A tryptophan at the very end of the chain is the most distinctive residue of this site on the DUF2808 domain-containing protein from Synechocystis. Around it, loops and strands offer a nanobody a mixture of aromatic, polar and positively charged side chains.

Target sequence: MTRPIPPDLGKIAGLAIASGVALMAFSGDFAMETVVVEAGELRGGVRFFSRPPQLVDSITTFNAVSIPAAKYYFTIALPEQAGEPLDRVVFQQQPNPDPINFYPEQTFAFFGDRHNRGQEIALESVNWDKTAGKITVTFAQAIAPGTIITIGLKPWKNPDVPGVYQFRVFALPPGTNSQAMDLGVARFQFYRGGTW

Starting nanobody: QVQLQESGGGLVQAGGSLRLSCAASGTIGSIDVMGWYRQAPGKERELVAGIDSDGDPAYADSVKSRFTISRDNAKNTVYLQMNSLKPEDTAVYYCAAKVEYGYDIRYWGQGTQVTVSS

This is the structural model for those sequences.
């Protein structure tokens, strides 16, 4: 099982670094070109997105505290120039006053967005790490570049404490040696009384 | 803009039933969740029931075994079947709609009175 790069690696994520040196030079009638491999790409065939996927929308169907019927939708656009298909998505809860629990078996995904819902996407696995507050969704078939998808997460219920709850979202290409791309933060606001 | 038209309110004896309807018209392609709030005299407006575009409902604890919400997407109409009504269900019932880009309820109906007598 491939694990994403730990969050404490600072700002290395989001920058592909390649390095290597092949230095040869010629003079006279034939010049042997010095081959300098720029730093900035990871060695060893690390798979990464050339153009990042984008978290284009996130919403809860019900934003009242304690409601057990809500679903959380996350819409991700994978650009045509992504350079890799999308294999899995990670949802990492940020610090919050009332950690949200999930039913991993009720996770679903589909092509398109909530207004233009396409075919359902088969999932290979959904891993719910309750201690870390982290959900990892792995597609049965990696999503091709140039695709918009939506993932639905099913919480046990909305949190009991009103406020803002954040999920940091990561996307990963296939393979045991792949670089996670940080897509930023989905933000949900939950209210006491008078709202859905 | 979206207009919400409510119907079905009235006076009923305790233990009776009523069915509320709310039809949405206008630029309805952006509506995500539809449902009902209610407000009794001297109380804050409270959630009763909501239903998303997939047909998944949510209910307030006080009504969940007695009320049923349903949605007809072809008619852009939601229904609230209210059974086993109690005097404490007496309120003005408001249809409400949440749009896909909004985090607050954007559209409200004018309200319909439901009165449950002992």
């Amino acid at each position: 099982m491939t694990r994403p790069i730990p969050p404490d690696l600072g700002k290395i994520a989001g920058l592909a670094i390649a390095s290597g040196v092949a230095l040869m030079a010629f003079s006279g009638d034939f010049a042997m070109e010095t081959v300098v491999v720029e730093a900035g790409e990871l060695r060893g065939g690390v798979r990464f997105f050339s153009r990042p996927p984008q978290l284009v929308d996130s919403i809860t169907t019900f934003n009242a505290v304690s409601i057990p019927a809500a679903k959380y939708y996350f819409t991700i656009a994978l650009p045509e120039q992504a350079g890799e298909p999308l294999d899995r998505v990670v949802f990492q809860q940020q610090p919050n006053p009332d950690p949200i629990n999930f039913y991993p078996e009720q996770t679903f995904a589909f092509f398109g967005d909530r207004h233009n819902r396409g075919q359902e996407i088969a999932l290979e696995s959904v891993n719910w790490d309750k201690t870390a507050g982290k959900i990892t969704v792995t597609f049965a078939q990696a999503i091709a570049p140039g695709t918009i998808i939506t993932i639905g997460l099913k919480p046990w219920k909305n949190p009991d404490v009103p406020g803002v709850y954040q999920f940091r979202v990561f996307a990963l290409p296939p393979g045991t040696n792949s670089q996670a791309m940080d897509l930023g933060v989905a933000r949900f606001q939950f209210y006491r009384g008078g709202t859905w | 803009q979206v207009q919400l038209q409510e119907s079905g309110g009235g006076l009923v004896q305790a233990g009776g039933s009523l069915r509320l309807s709310c039809a949405a018209s206008g630029t309805i392609g952006s509506i995500d969740v539809m449902g009902w709030y209610r407000q009794a005299p001297g109380k804050e407006r409270e959630l009763v029931a909501g239903i998303d575009s997939d047909g998944d409902p949510a209910y307030a604890d006080s009504v969940k075994s007695r009320f049923t919400i349903s949605r007809d997407n072809a008619k852009n109409t939601v229904y609230l079947q209210m059974n086993s009504l109690k005097p404490e269900d007496t309120a003005v019932y408001y249809c409400a709609a949440k749009v896909e880009y909004g985090y607050d309820i954007r559209y409200w109906g004018q309200g319909t009175q439901v009165t449950v007598s002992s």

Every structure and outcome here is a computed prediction, untested by experiment. Residues are numbered sequentially along each chain, not by an antibody scheme.

In the starting model, the binder's Val33, Tyr37, Leu47, Ala96 and Ile105 surround that tryptophan, Trp196. The CDR2 residues Asp52, Asp54 and Asp56 form salt bridges with target Lys71, and Asp32 in CDR1 pairs with target Arg114. All substitutions are in the binder. Each design is made from and compared with the reference, the best design so far, which is initially the starting nanobody.

## Design 1: D104Y

Asp104 in CDR3 has no stable contact with the target. Replacing it with tyrosine is predicted to be harmful. The variant cannot be placed reliably on the target, so no contacts explain the loss.

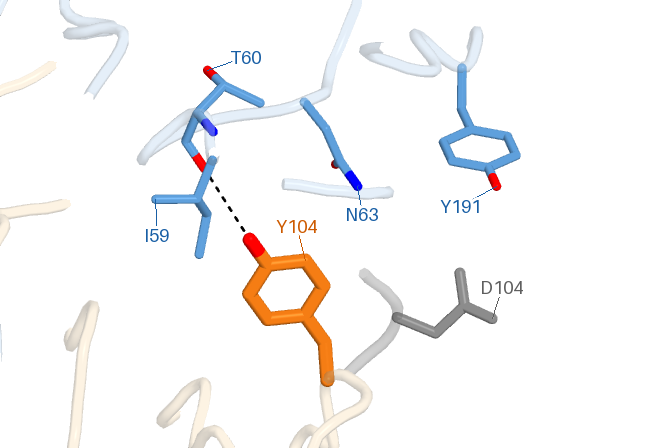
D104Y, with the old side chain in gray, the new one in orange, and target Ile59, Thr60, Asn63 and Tyr191 in blue. Dashes in these pictures mark polar contacts in a single prediction; a bond that most other predictions lack is treated as absent in the text.

## Design 2: S30G and G50K

Ser30 in CDR1 grazes target His115, and Gly50 in CDR2 grazes target Phe62 and Trp196. With both substituted, the modelled interface deteriorates, and the binding geometry becomes uncertain. A long, charged lysine may fit poorly beside the aromatic rings, although S30G could also contribute.

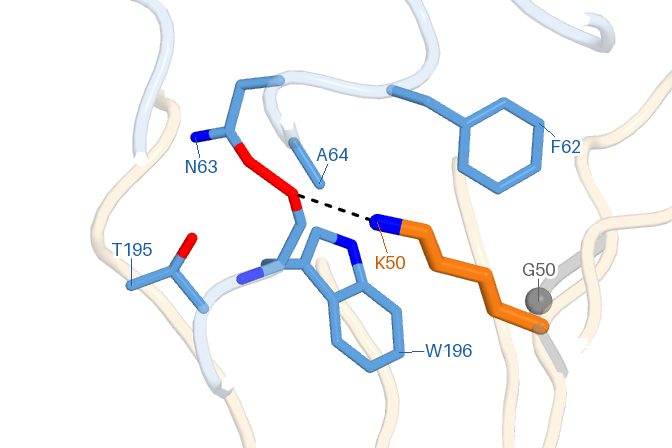
G50K with target Phe62, Asn63, Ala64, Thr195 and Trp196.

## Design 3: D56N

Asp56 lies against target Lys71 and forms a salt bridge with it. The asparagine variant is predicted to bind more weakly and has no dependable pose. Since asparagine keeps roughly the shape of aspartate, the missing negative charge is the likely cause.

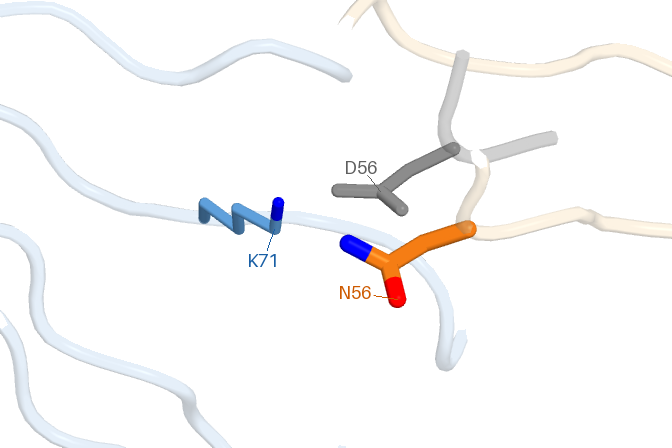
D56N with target Lys71.

## Design 4: G50D and I105M

Gly50 sits at the edge of target Phe62 and Trp196, while Ile105 in CDR3 rests against that tryptophan. Together the substitutions are predicted to be harmful. No clear pose emerges; burying a carboxylate beside the rings may be costly, but the methionine's effect cannot be separated out.

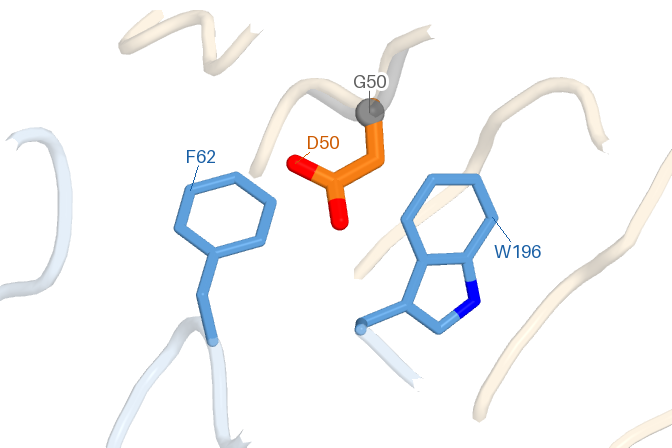
G50D, with the variant laid onto the earlier design's pose, beside target Phe62 and Trp196.

## Design 5: I105T

Ile105, in contact with target Trp196, becomes the smaller, more polar threonine. The modelled interface improves, and this design becomes the reference.

Thr105 has no lasting target contact, and the binder shifts. Its Ser30, Asp52 and Asp54 gain packing against target His115, Phe62 and Lys71, respectively, while its Lys98 loses a hydrogen bond to the backbone of target Thr61. The benefit probably comes from this repositioning.

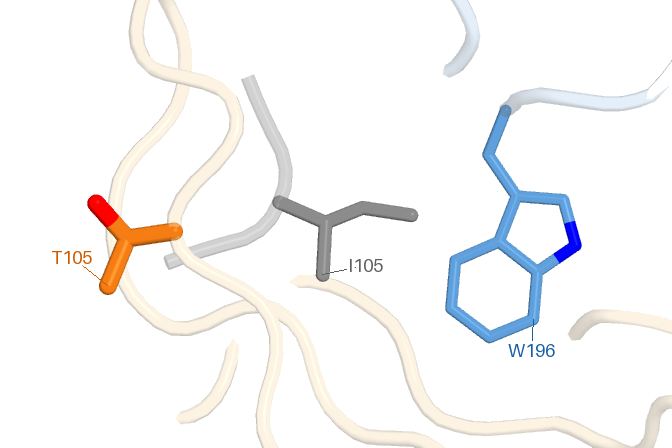
I105T with target Trp196.

## Design 6: G50W

Gly50, which only brushed target Phe62 and Trp196 in the starting model, receives the largest side chain. The modelled interface deteriorates sharply, leaving no trustworthy pose. Tryptophan is uncharged, so a shortage of space is a simpler explanation than charge for the results at this position.

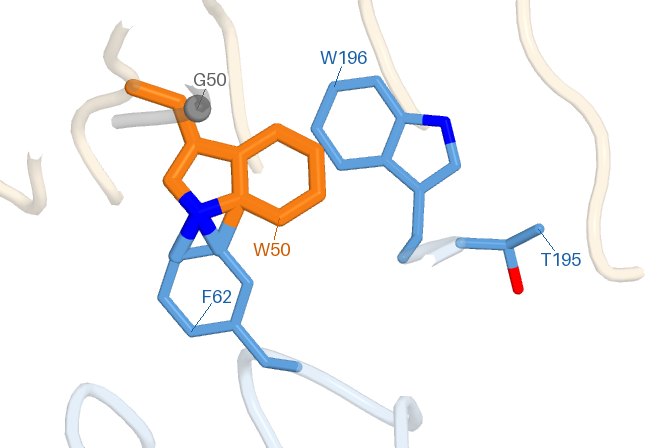
G50W with target Phe62, Thr195 and Trp196.

## Design 7: M34V and G35L

Met34 and Gly35 in CDR1 both make marginal contact with target Trp196. The double variant is predicted to bind more weakly, and its placement is uncertain. Leucine may crowd the tryptophan, or valine may disturb the nanobody's own core.

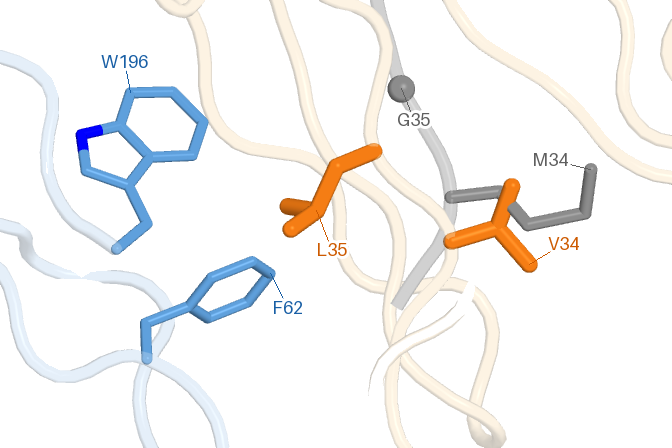
M34V and G35L with target Phe62 and Trp196.

## Design 8: Y103G and R106D

In CDR3, Tyr103 makes no consistent target contact, and Arg106 just reaches target Thr195 and Trp196. This pair of substitutions is predicted to be helpful and joins I105T in the reference.

Gly103 now lightly touches target Asn63 and Thr195, whereas Asp106 has no regular partner. Binder Leu47 gains contact with target Thr195, and binder Ser30 loses its packing against target His115. Glycine may let the loop settle closer, but neither substitution is tested alone.

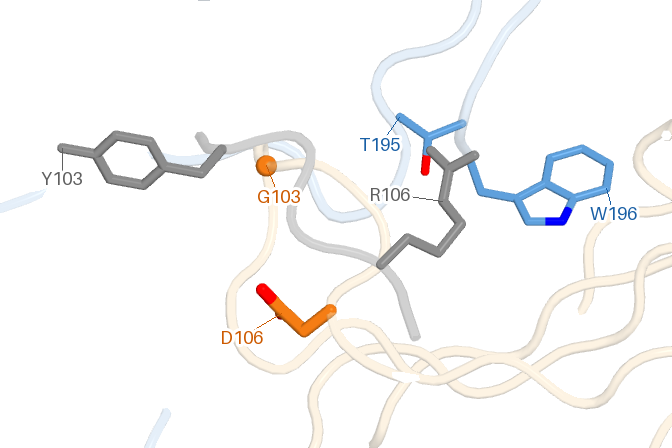
Y103G and R106D with target Thr195 and Trp196.

## Design 9: G50R and I51F

Gly50 skims target Phe62 and Trp196, and its neighbor Ile51 skims the same phenylalanine. Enlarging both is predicted to be very harmful, and the complex has no well-defined arrangement. Arginine fits the pattern of crowding at position 50, though the new phenylalanine may add to the damage.

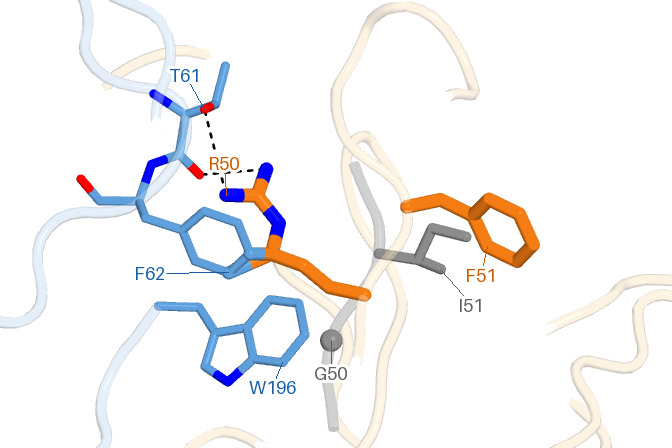
G50R and I51F with target Thr61, Phe62 and Trp196.

## Design 10: G102Y and D104G

The backbone of Gly102 in CDR3 hydrogen-bonds to target Asn63, and Asp104 grazes target Thr195. With both replaced, the binder is predicted to bind much more weakly.

Neither new residue holds a target contact. Binder Tyr37 gains hydrogen bonds to the backbone of target Gly194 and Thr195, and binder Lys98 meets target Trp196, but binder Leu47 and Tyr101 lose their packing against target Thr195 and Thr61, respectively. The bond to Asn63 may require a loop shape that glycine adopts most easily.

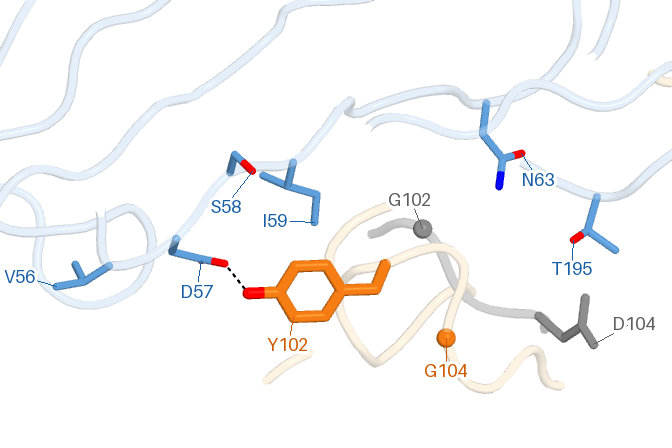
G102Y and D104G with target residues including Ile59, Asn63 and Thr195.

## Design 11: A58G

Ala58 in CDR2 nestles against target Phe62, Ile67 and Trp196. When its methyl group is removed, the modelled interface deteriorates greatly. Gly58 only brushes target Phe62 and Ala69, and new contact between binder Lys98 and target Trp196 does not compensate. The methyl probably fills a small hydrophobic hollow, and glycine may also loosen the backbone.

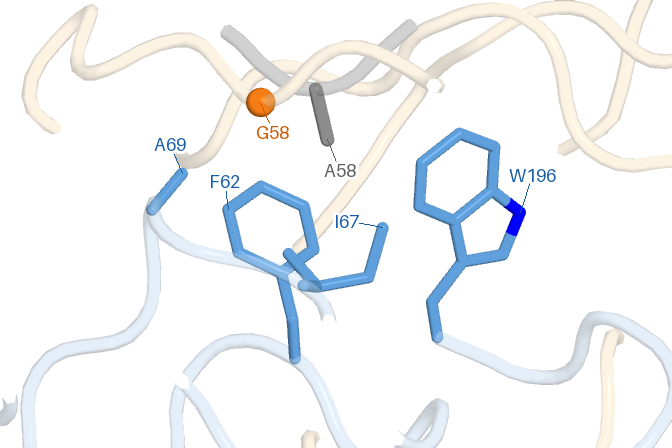
A58G with target Phe62, Ile67, Ala69 and Trp196.

## Design 12: D104Y and T105I

Asp104 and Thr105 each make only glancing contact with target Thr195. With tyrosine at 104 and isoleucine restored at 105, the binder is predicted to bind much more tightly and becomes the reference.

Tyr104 lies against target Tyr191, and Ile105 against target Thr195 and Trp196. Binder Tyr37 gains a hydrogen bond to the Thr195 backbone, while binder Leu47 loses contact with that residue. In the starting nanobody, D104Y was predicted to be harmful and threonine was preferred at 105. The intervening Y103G and R106D may let the loop present both larger side chains, although their separate contributions are unknown.

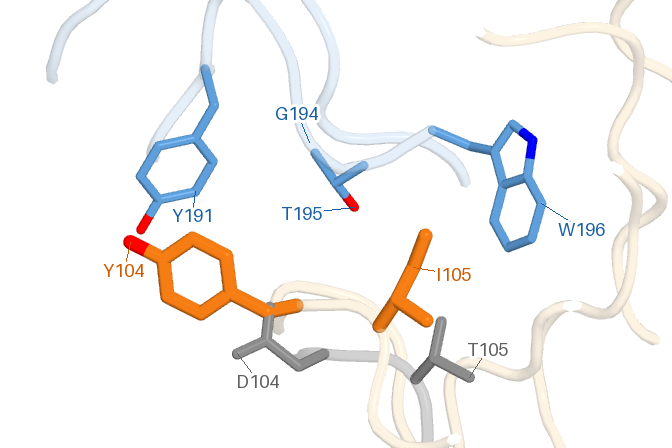
D104Y and T105I with target Tyr191, Gly194, Thr195 and Trp196.

## Design 13: Y101W and G103I

Tyr101 rests on target Ile59, Thr61 and Arg114, and the Gly103 backbone now hydrogen-bonds to target Asn63 and Thr195. Substituting both is predicted to be very harmful, with no reliable pose. Branched isoleucine may prevent the loop's close approach, or tryptophan may be too large for the tyrosine's place.

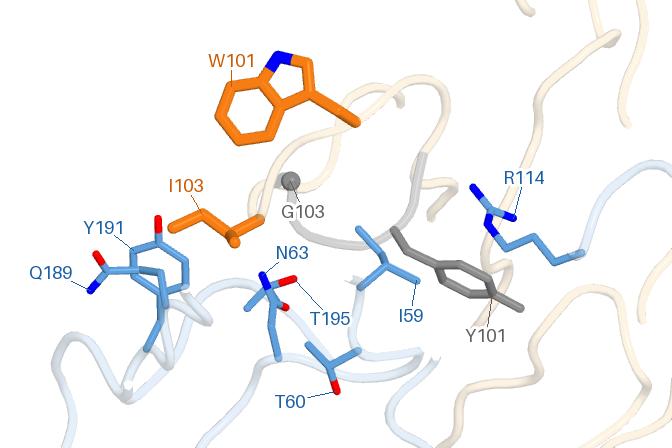
Y101W and G103I, with the variant laid onto the earlier design's pose, among target residues including Ile59, Asn63, Arg114 and Thr195.

## Design 14: D32L and Y104V

Asp32 forms a salt bridge with target Arg114, and Tyr104 contacts target Tyr191. With aliphatic residues at both positions, the modelled interface deteriorates.

Leu32 meets target Ile59 and Thr61, while Val104 touches target Thr195 and bonds to it through the backbone. Among other rearrangements, binder Ala49 and Lys98 lose hydrogen bonds to target Trp196 and Thr195, respectively. The new contacts apparently do not repay the loss of these bonds, the charge pair and the aromatic contact.

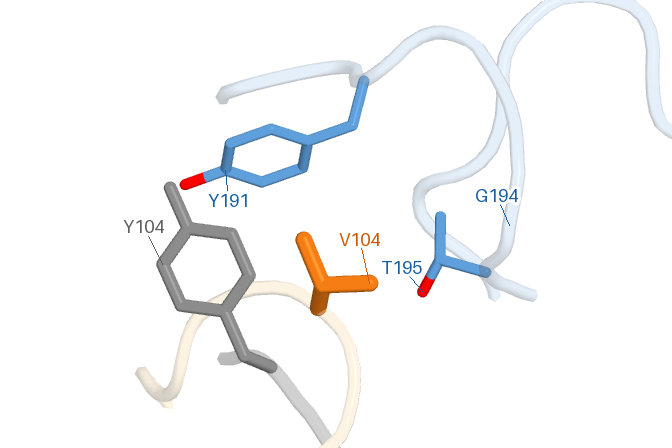
Y104V with target Tyr191, Gly194 and Thr195.

## Design 15: P57L and A96F

Pro57 in CDR2 lightly contacts target Phe62 and Ala69, and Ala96 at the base of CDR3 sits against target Trp196. The variant is predicted to bind far more weakly and cannot be positioned with confidence. Phenylalanine may take space that the tryptophan needs, and losing proline could also relax CDR2.

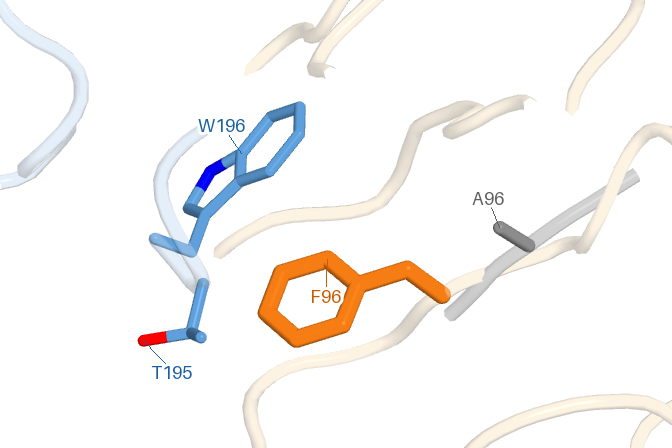
A96F with target Thr195 and Trp196.

## Design 16: A96L and Y101M

Ala96 supports target Trp196, while Tyr101 covers target Ile59, Thr61 and Arg114. On replacing them, the modelled interface deteriorates severely.

Leu96 touches target Thr195 and Trp196, but Met101 finds no steady partner. The pose shifts, and binder Gly102 and Gly103 lose their backbone hydrogen bonds to target Asn63. Either the added bulk or the missing ring could displace the loop.

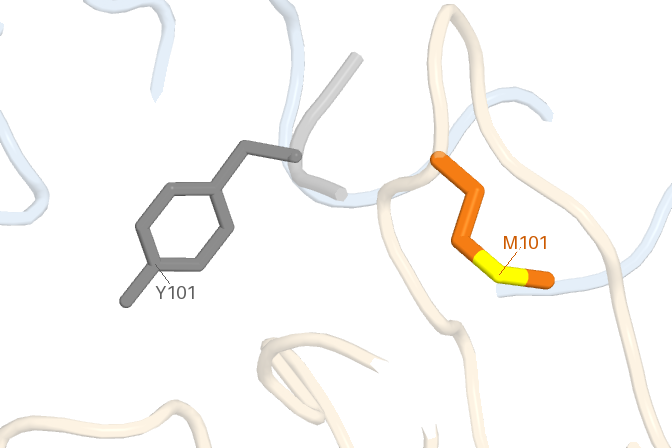
Y101M, with the old binder laid onto the new pose and no target residue close enough to be drawn.

## Design 17: A96L

Here Ala96, beside target Trp196, becomes leucine while binder Tyr101 stays. This substitution alone is predicted to be very harmful, and the pose is unresolved. Together with the phenylalanine variant, it suggests that position 96 has room for only a small side chain.

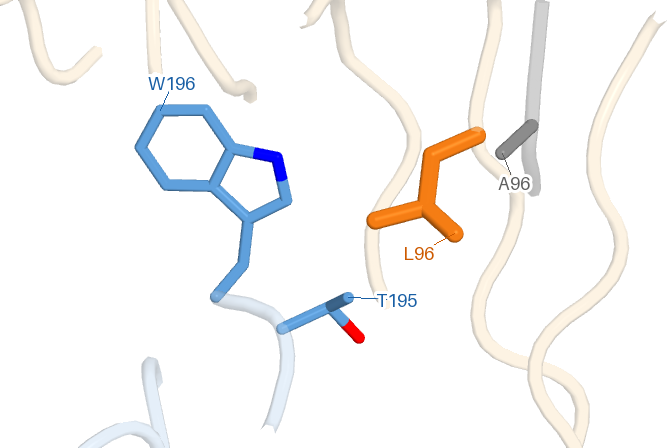
A96L with target Thr195 and Trp196.

## Design 18: D32W and I105T

Asp32 pairs with target Arg114, and Ile105 contacts target Thr195 and Trp196. The double variant is predicted to bind much more weakly.

Trp32 lies against target Ile59, Thr61 and Arg114, while Thr105 has no persistent contact. The binder shifts, bringing its Asp106 and Trp108 onto target Thr195, but its Tyr37 and Ala49 lose hydrogen bonds to the target's tail. The lost salt bridge and the lost isoleucine packing may both matter.

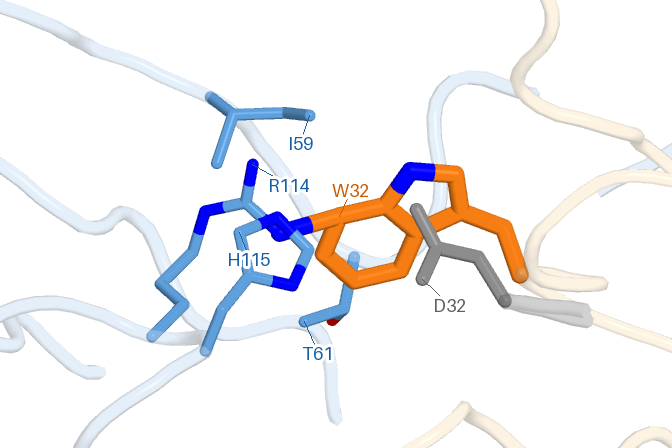
D32W with target Ile59, Thr61, Arg114 and His115.

## What the target asks of a binder

Design 12 is the best overall. It differs from the start by Y103G, D104Y and R106D, has a confidently modelled interface, and is predicted to bind much more tightly than the starting nanobody.

Final sequence: QVQLQESGGGLVQAGGSLRLSCAASGTIGSIDVMGWYRQAPGKERELVAGIDSDGDPAYADSVKSRFTISRDNAKNTVYLQMNSLKPEDTAVYYCAAKVEYGGYIDYWGQGTQVTVSS

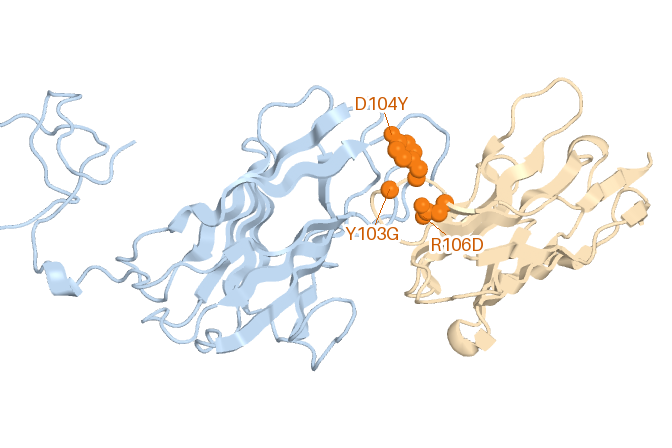
The whole final complex, with the target in pale blue, the binder in pale orange, and the side chains that differ from the start as orange spheres.

The predictions favor a largely hydrophobic cradle for target Trp196, built from binder Val33, Tyr37, Leu47, Ala96 and, in the final loop, Ile105. Small residues suit this region: the binder does best with glycine at 50, alanine at 96, and the methyl of Ala58 against target Phe62 and Ile67. Opposite the target's positive charges they favor acidic side chains, with binder Asp52, Asp54 and Asp56 around Lys71 and binder Asp32 facing Arg114.

In CDR3, the favored arrangement is a pair of glycines between aromatic residues. Tyr101 covers target Ile59, Thr61 and Arg114, the Gly102 and Gly103 backbones bond to target Asn63, and Tyr104 meets target Tyr191. Nearby, binder Lys98 hydrogen-bonds to target Asn63 and Thr195.

The clearest predicted liabilities are added bulk at binder positions 50 and 96, removal of the methyl at 58, and loss of the charge at 56. Replacing Asp32 or the glycines at 102 and 103 also looks unfavorable, although that evidence comes only from paired substitutions.